# Reading an antibody interface, mutation by mutation

The target is Secretion system C-terminal sorting domain-containing protein, from bacteria: MADAKDNNVFNNFELYQNYPNPFNPTTTVRFFMKEEGNVKLEVYNMLGEKLLDLLDERMSEGNHEVLVDAGNLASGVYIYRLNVNNTFAIAKTMTLLK

The starting antibody Fv, with its heavy chain (HC) and light chain (LC) each numbered sequentially: VH: EVQLVQSGAEVKKPGESLRISCKGSGYSFTDDYISWVRQMPGKGLEWMGRIDPEDSNTNYSPSFQGHVTLSADKSISTAYLQWSSLKASDTAIYYCARLPDQPLEYFDSWGQGTLVTVSS VL: DIQMTQSPSSLSASVGDRVTITCRASQSIGVLLNWYQQKPGKAPKLLIYAASYLQSGVPSRFSGRLSGTDFTLTISSLQPEDFATYYCQQSYTNLFTFGQGTKVEIK

Modelled complex:
């Protein structure tokens, strides 16, 4: 099992910085899937509490965009997390400035 | 109070199998992951992998994939780290640690560690 | 994978000294970095999460700061119980990596 696939699992999925950032109250989150997989995209506060479920579905390979509407959230820093196949996860932060 | 209690120290020979345990209490055991962390003598911390005790879903560090097996028995709130064939280089302290299922992903509670010594 | 490089690897200090430890990430990880303290013969203990948030029960002399990919842990006035090894850990991905550690010794 010392083949390139171990490193390619790390590179099979990419989560991009949201744009715009800071945002008010909407922003776009983009991510890349090297191959089809089950995707969860979620938003949390800095206490680790889940606030939004943006995606929970099977997604095709390629680039994807999700609109985030944080109109009901207070100004602050939030975390968005991409989880693929319950095995790989990446998180980034975004800043809501109302 | 969250507690993780690990099985006692082990002295083994190369080629032998071993399973060490980590029993959780003071929280709902299946709500969070259990991770395993290796510390070789005089060295730093290395994340080995984690298990979701609810469904036994595992994720391994590439360095440990295929070298160890993680398992859990949720009916007794216990996670396990297992080797089928130990090597002298497996001599280390092994910690289990609770990993809350949330994106900050820090190890908030640790077991006391299990010293595994592998020598001929 | 994401490499975490700590500096210095060890330092000697006296009680009352201000101590600063640095952890550099090999890529941008935002605030997704945690700090641990490990005393000899003991399990690690979480000190700081998300770069700058103190875990419950951690003394206020500990603080964390971020500048780009450089993270610092500061002990404003070193106490006898602070002689330990300190580790950073990234949580940007769930393929966690630790820094190699910084040992803080009594001068």
């Amino acid at each position: 099992m010392a083949d390139a696939k171990d490193n390619n699992v790390f590179n099979n999925f990419e989560l991009y910085q949201n744009y715009p950032n800071p945002f008010n109250p909407t922003t776009t989150v983009r991510f890349f899937m090297k191959e089809e997989g089950n995707v969860k995209l979620e938003v949390y506060n800095m206490l680790g509490e889940k606030l939004l479920d943006l995606l929970d579905e099977r997604m095709s390979e390629g680039n994807h965009e999700v609109l985030v509407d944080a109109g009901n959230l207070a100004s602050g820093v939030y975390i968005y997390r991409l989880n693929v196949n319950n095995t790989f996860a990446i998180a980034k932060t975004m800043t809501l400035l109302k | 109070e969250v507690q993780l209690v690990q099985s006692g120290a082990e002295v083994k020979k190369p080629g032998e199998s071993l399973r060490i345990s980590c029993k959780g209490s003071g929280y709902s055991f299946t709500d969070d992951y259990i991770s395993w962390v290796r510390q070789m003598p005089g060295k730093g911390l290395e994340w080995m992998g984690r298990i979701d005790p609810e469904d036994s879903n595992t994720n391994y560090s590439p360095s440990f994939q295929g070298h160890v097996t993680l398992s859990a028995d949720k009916s007794i709130s216990t996670a396990y780290l297992q080797w089928s064939s130990l090597k002298a280089s497996d001599t280390a302290i092994y910690y289990c640690a609770r990993l809350p299922d949330q994106p900050l992903e820090y190890f908030d509670s640790w077991g006391q560690g299990t010293l595994v010594t592998v020598s001929s | 994978d994401i490499q975490m490089t700590q500096s210095p690897s060890s330092l000697s200090a006296s009680v009352g000294d201000r101590v600063t430890i640095t952890c550099r990430a090999s890529q941008s990880i935002g605030v997704l970095l945690n700090w641990y303290q490990q005393k000899p013969g003991k399990a690690p203990k979480l000190l700081i999460y998300a770069a700058s948030y103190l875990q419950s029960g951690v003394p206020s002399r500990f603080s964390g700061r971020l500048s780009g990919t450089d993270f610092t842990l500061t002990i404003s006035s070193l106490q006898p119980e602070d002689f330990a090894t300190y580790y950073c850990q990234q949580s940007y991905t769930n393929l966690f990596t630790f820094g190699q550690g910084t040992k803080v010794e009594i001068k």

Every structure and effect described here comes from computational prediction, not from measurement.

## 1. HC P103V and LC L32H

Do HC P103V and LC L32H strengthen predicted binding? No, it gets much weaker. In the parent, the best design so far, HC Pro103 in CDR-H3 rests against the target's Tyr44, Ile79 and Arg81, while LC Leu32 in CDR-L1 meets target Ala91. The candidate has no reliable bound structure. Losing proline's rigid ring or making a greasy contact more polar could each be responsible.

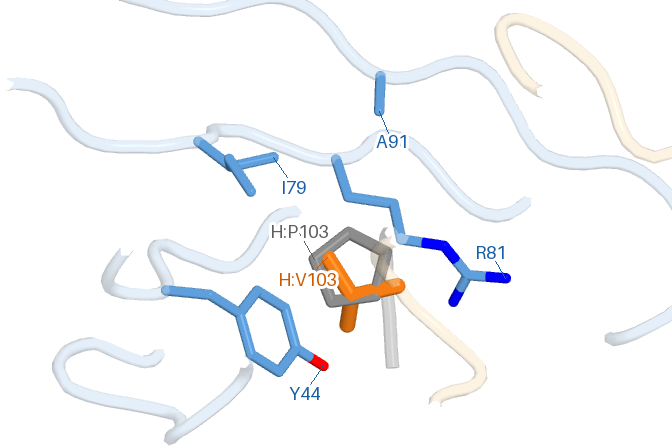
HC P103V is shown near target Tyr44, Ile79 and Arg81, with the old side chain gray, the new one orange and target residues blue. These views use one predicted model apiece and draw its polar contacts as dashes; the text counts only contacts that most of the models share.

## 2. LC N94D and LC L95Q

Are LC N94D and L95Q a predicted improvement or a regression? A large regression. In the parent's CDR-L3, Asn94 hydrogen-bonds to the backbone of target Thr87 and Ala89, and Leu95 leans on target Phe10. Aspartate lacks asparagine's side-chain donor, and glutamine is a more polar partner for an aromatic ring. Either may explain why this candidate cannot be placed with confidence.

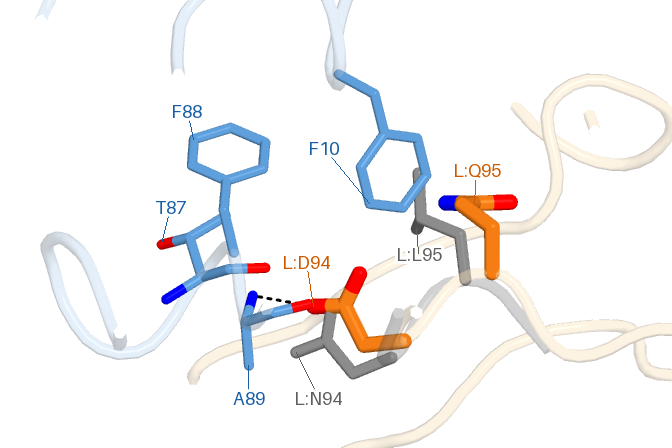
LC N94D and L95Q are shown with target Phe10, Thr87, Phe88 and Ala89.

## 3. HC Q102P and LC L32W

Do HC Q102P and LC L32W undermine the parent's modelled binding? Yes, severely. HC Gln102 lies against target Gly48 and LC Leu32 against target Ala91, but the candidate's docking is too uncertain to show new contacts. A second consecutive proline might distort CDR-H3, or tryptophan's double ring might not fit.

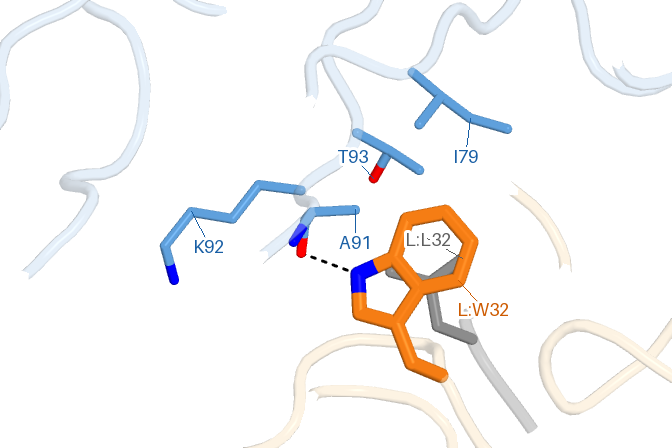
LC L32W is shown with target Ile79, Ala91, Lys92 and Thr93.

## 4. HC N59Y and LC Y92Q

Do HC N59Y and LC Y92Q leave predicted binding better or worse? Much better. In CDR-H2, Tyr59 trades asparagine's hydrogen bond to the target's Thr87 backbone for packing against target Phe10, Thr87 and Phe88. LC Gln92 keeps the backbone-to-backbone bond with target Ala91, but gives up tyrosine's packing there and its contacts with target Ile90 and Lys92.

An aromatic ring plausibly suits the phenylalanine-rich patch, though neither mutation is tested alone. Both carry forward in the new parent.

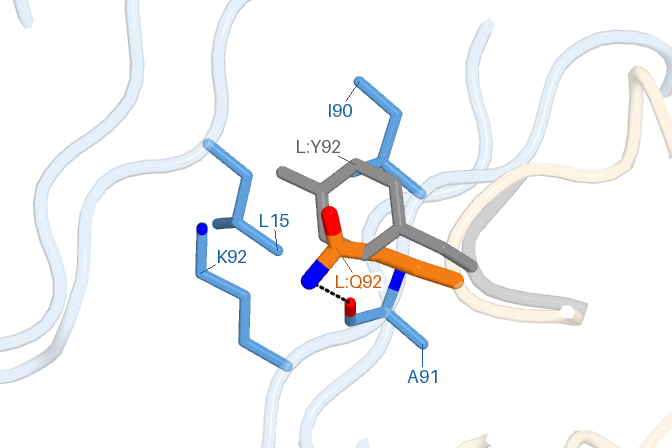
LC Y92Q is shown with target Ile90, Ala91 and Lys92.

## 5. HC P103Q and LC Y49F

Would you regret ordering HC P103Q with LC Y49F? Probably, since predicted binding gets far worse. HC Gln103 only grazes target Tyr44 and Gly48, losing proline's snug fit against Tyr44, Ile79 and Arg81. The LC framework position brushes target Met46 before and after, adding a faint touch on Leu47. HC Leu104 picks up target Gly48, but the lost proline packing seems to matter more.

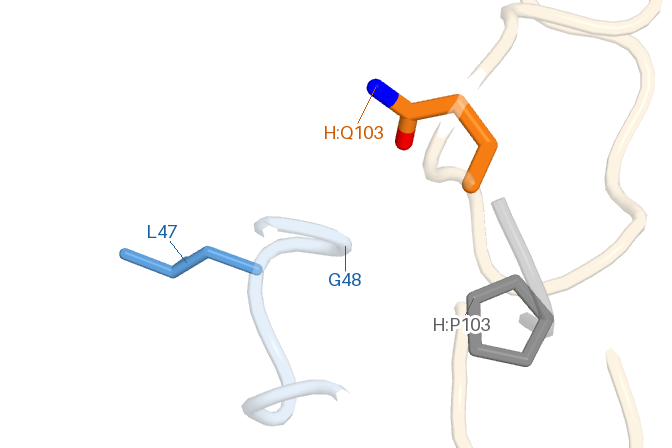
HC P103Q is shown near target Leu47 and Gly48, with the old binder laid onto the new pose.

## 6. HC P103T and LC L95P

Could HC P103T and LC L95P weaken the interaction? Yes, the prediction is sharply weaker, with no dependable binding mode. Threonine brings a hydroxyl to the spot where HC Pro103 meets target Tyr44 and Ile79. In the LC, proline replaces the leucine that reaches target Phe10 and may also bend CDR-L3.

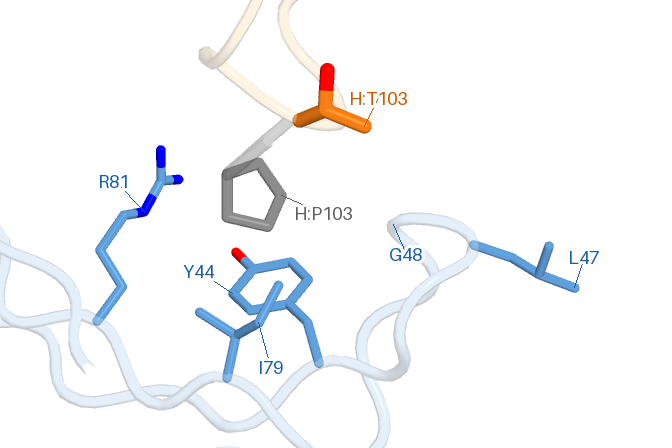
HC P103T is shown near target Tyr44, Ile79 and Arg81, with the candidate laid onto the parent's pose.

## 7. HC P103V and HC L104S

Do HC P103V and L104S strengthen modelled binding? No, it falls steeply, and no convincing complex forms. The parent's Pro103 and Leu104 together cover target Tyr44, Met46, Ile79 and Arg81. Valine stays nonpolar but frees the backbone, while small, polar serine probably leaves the greasy Met46 and Ile79 uncovered.

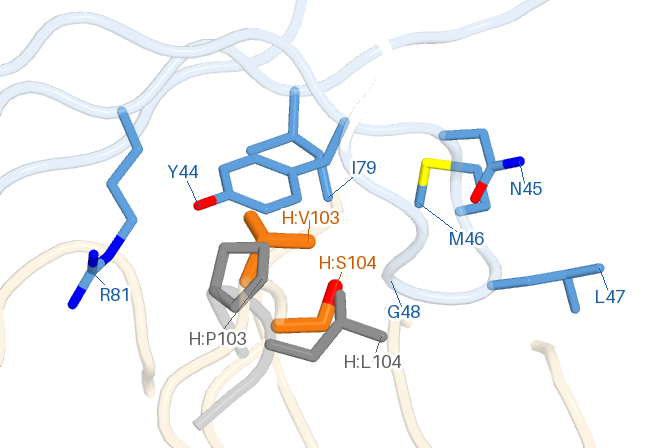
HC P103V and L104S are shown with target Tyr44, Met46, Ile79 and Arg81.

## 8. HC Q102G and LC N94S

Is HC Q102G with LC N94S an improvement or a regression in predicted binding? A regression. HC Gln102 only skims target Leu47, Gly48 and Arg81 in this parent, and glycine retains just the last of these.

LC Ser94 still bonds to the target's Ala89 backbone and touches Phe88, but loses the Thr87 bond and the Ala89 packing, perhaps because it is shorter. Neighboring LC Thr93 shifts from target Phe10 to Phe88. Glycine's flexibility could also contribute.

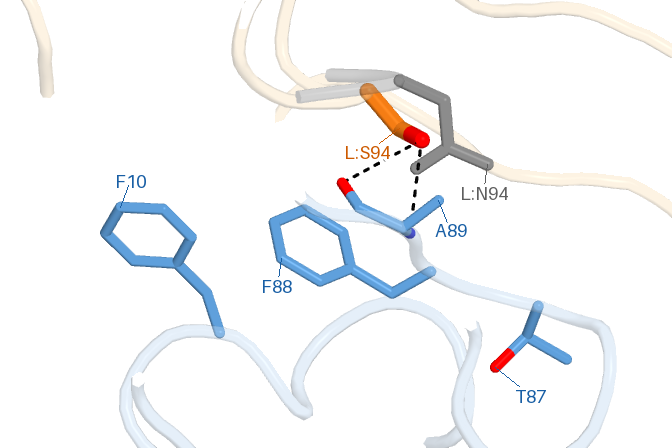
LC N94S is shown with target Thr87, Phe88 and Ala89.

## 9. HC L104F and LC G30N

Do HC L104F and LC G30N undermine what the parent does well? No, they are predicted to build on it. HC Phe104 keeps leucine's contacts with target Met46 and Ile79 and extends over Leu47 and Gly48. In CDR-L1, where glycine hardly reaches target Thr93, Asn30 nestles against that residue and hydrogen-bonds to its backbone. HC Arg50 also gains a bond to the target's Asn86 backbone.

Broader nonpolar cover and the new polar contacts may both help. The two mutations join the parent.

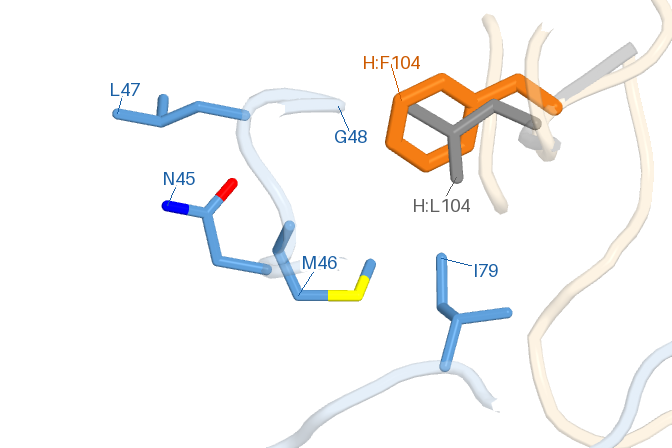
HC L104F is shown with target Met46, Leu47, Gly48 and Ile79.

## 10. HC Y59F and LC N30L

Is binding expected to be better or worse with HC Y59F and LC N30L? Far worse, with the binder's position left uncertain. Leucine cannot reproduce LC Asn30's side-chain hydrogen bonding at target Thr93. Phenylalanine keeps the ring that HC Tyr59 sets against target Val9, Thr87 and Phe88, so the LC mutation is easier to suspect, although the missing hydroxyl may matter too.

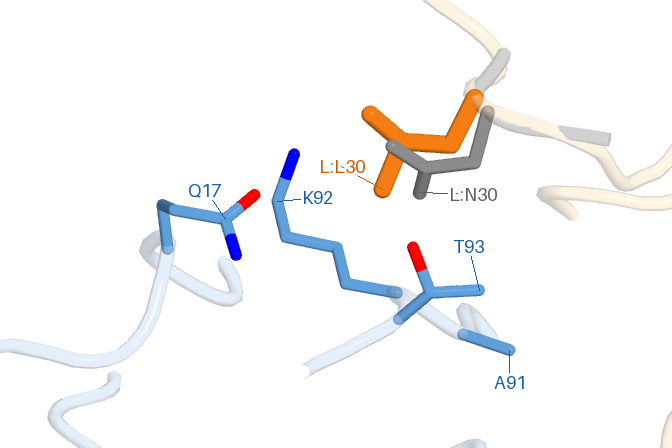
LC N30L is shown with target Gln17, Lys92 and Thr93.

## 11. HC P103V and LC A50E

Is HC P103V with LC A50E an order you would regret? Probably, as computed binding drops heavily and no trustworthy pose emerges. The HC again loses the proline seated on target Tyr44 and Ile79. In CDR-L2, glutamate puts a charge where little Ala50 just brushes nonpolar target Met46. Valine has now fared badly with different partners, which casts suspicion on it without clearing them.

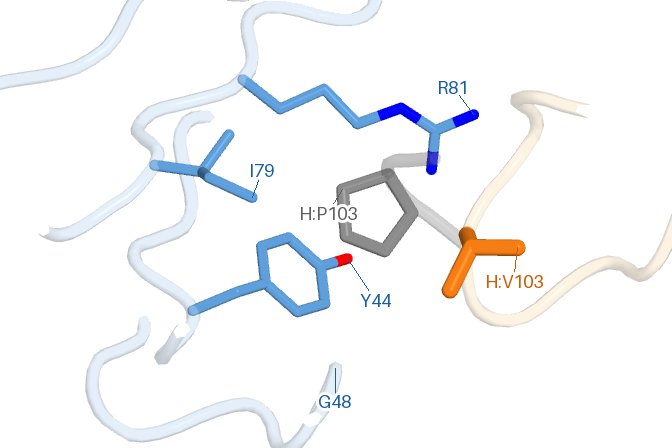
HC P103V is shown near target Tyr44, Gly48 and Ile79, with the candidate laid onto the parent's pose.

## 12. HC R50N and HC D101E

Could HC R50N and D101E weaken the interaction? Yes, they are predicted to. In the parent, HC Arg50 bonds to the backbone of target Asn86 and Thr87, and HC Asp101 forms a salt bridge with target Arg81. Neither replacement holds a lasting contact. Asparagine is probably too short, and glutamate's extra carbon may misplace an otherwise matching charge. Meanwhile, HC Pro103 gains target Gly48 and HC Phe104 loses target Leu47.

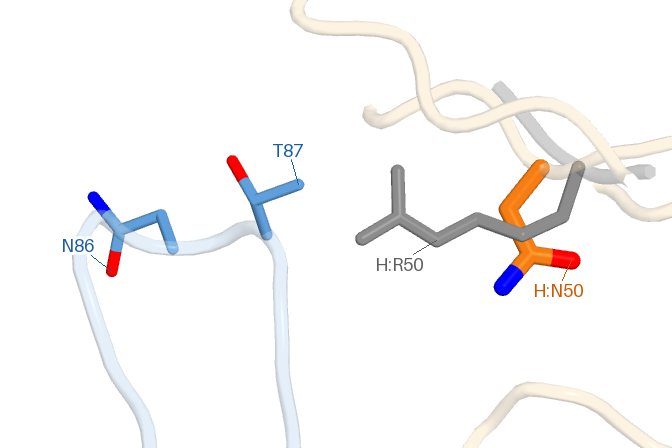
HC R50N is shown with target Asn86 and Thr87.

## 13. LC L32F and LC Y53R

Do LC L32F and Y53R strengthen predicted binding? Yes, they do. Leu32 meets only target Ala91, whereas Phe32 spreads across target Ile79, Ala91, Lys92 and Thr93. In CDR-L2, Arg53 preserves tyrosine's packing against target Met46 and adds a hydrogen bond to its backbone.

Nearby, LC Asn30 and Gln92 gain bonds to target Thr93 and Ala91, respectively. HC Pro103 gains target Gly48, while HC Arg50 and Asn57 lose bonds to target Thr87 and HC Phe104 loses Leu47.

Phenylalanine may offer a fit that polar histidine and larger tryptophan do not, but each came with a different partner mutation. Both changes enter the parent.

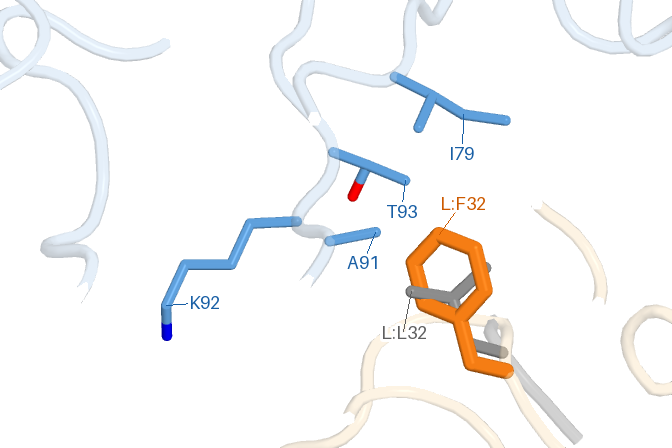
LC L32F is shown with target Ile79, Ala91, Lys92 and Thr93.

## 14. HC P103M and LC V31L

Do HC P103M and LC V31L make a predicted improvement or a regression? A major regression, without a credible docked structure. HC Pro103 fits against target Tyr44, Gly48 and Ile79, while LC Val31 lies at the fringe of target Met46 and Thr93. Both replacements are nonpolar, suggesting that greasiness alone is insufficient. Methionine lacks proline's compact rigidity, and leucine might crowd its neighbors.

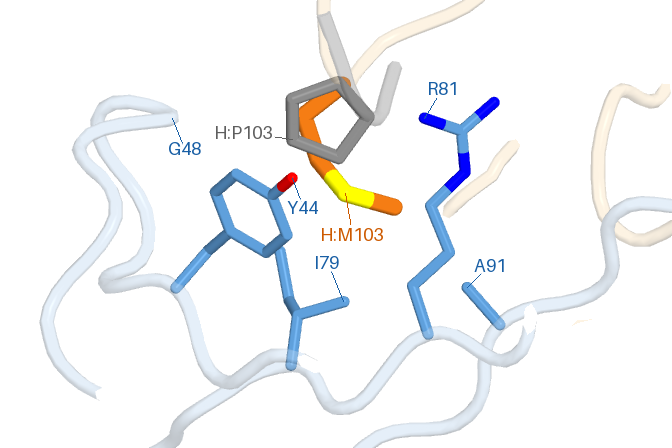
HC P103M is shown with target Tyr44, Gly48 and Ile79.

## 15. HC Y59E and HC F104R

Do HC Y59E and F104R undermine the parent's expected binding? Yes, greatly, and the complex can no longer be modelled reliably. HC Tyr59 covers target Thr87 and Phe88, and HC Phe104 covers target Met46 and Ile79. Both rings give way to charged groups, which are probably costly to bury on these largely nonpolar surfaces.

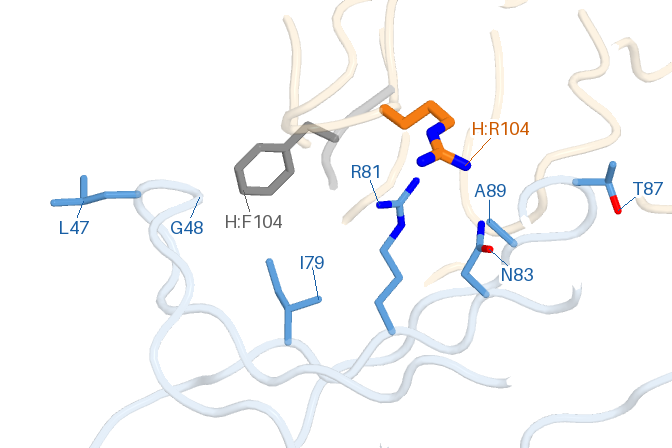
HC F104R is shown near target Leu47, Ile79 and Arg81, with the candidate laid onto the parent's pose.

## What this target wants

Candidate 13 is the best overall, with a confidently modelled interface and far better predicted binding than the start. It carries HC N59Y and L104F plus LC G30N, L32F, Y53R and Y92Q.

Its sequence is: VH: EVQLVQSGAEVKKPGESLRISCKGSGYSFTDDYISWVRQMPGKGLEWMGRIDPEDSNTYYSPSFQGHVTLSADKSISTAYLQWSSLKASDTAIYYCARLPDQPFEYFDSWGQGTLVTVSS VL: DIQMTQSPSSLSASVGDRVTITCRASQSINVFLNWYQQKPGKAPKLLIYAASRLQSGVPSRFSGRLSGTDFTLTISSLQPEDFATYYCQQSQTNLFTFGQGTKVEIK

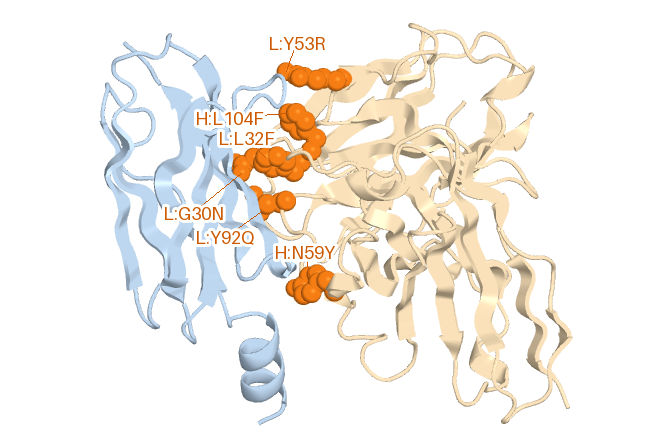
The final complex shows the target in pale blue, the binder in pale orange and side chains that differ from the start as orange spheres.

The predictions favor aromatic rings on the target's nonpolar patches: HC Tyr59 at Thr87 and Phe88, HC Phe104 at Met46 and Ile79, and LC Phe32 at Ile79 and Ala91. They also favor keeping HC Pro103 against target Tyr44 and Ile79, and LC Leu95 against target Phe10 and Phe88.

Around this core, they favor polar groups that reach the target's backbone: LC Asn94 at Thr87 and Ala89, LC Gln92 at Ala91, LC Asn30 at Thr93, LC Arg53 at Met46 and HC Arg50 at Asn86. HC Glu105 supplies the negative charge that pairs with target Arg81.

Because mutations come in pairs, individual preferences remain inferences. The predictions argue against putting charges on the greasy patches, shortening or removing hydrogen-bond donors and, most consistently, replacing HC Pro103, since every candidate that does so fares far worse.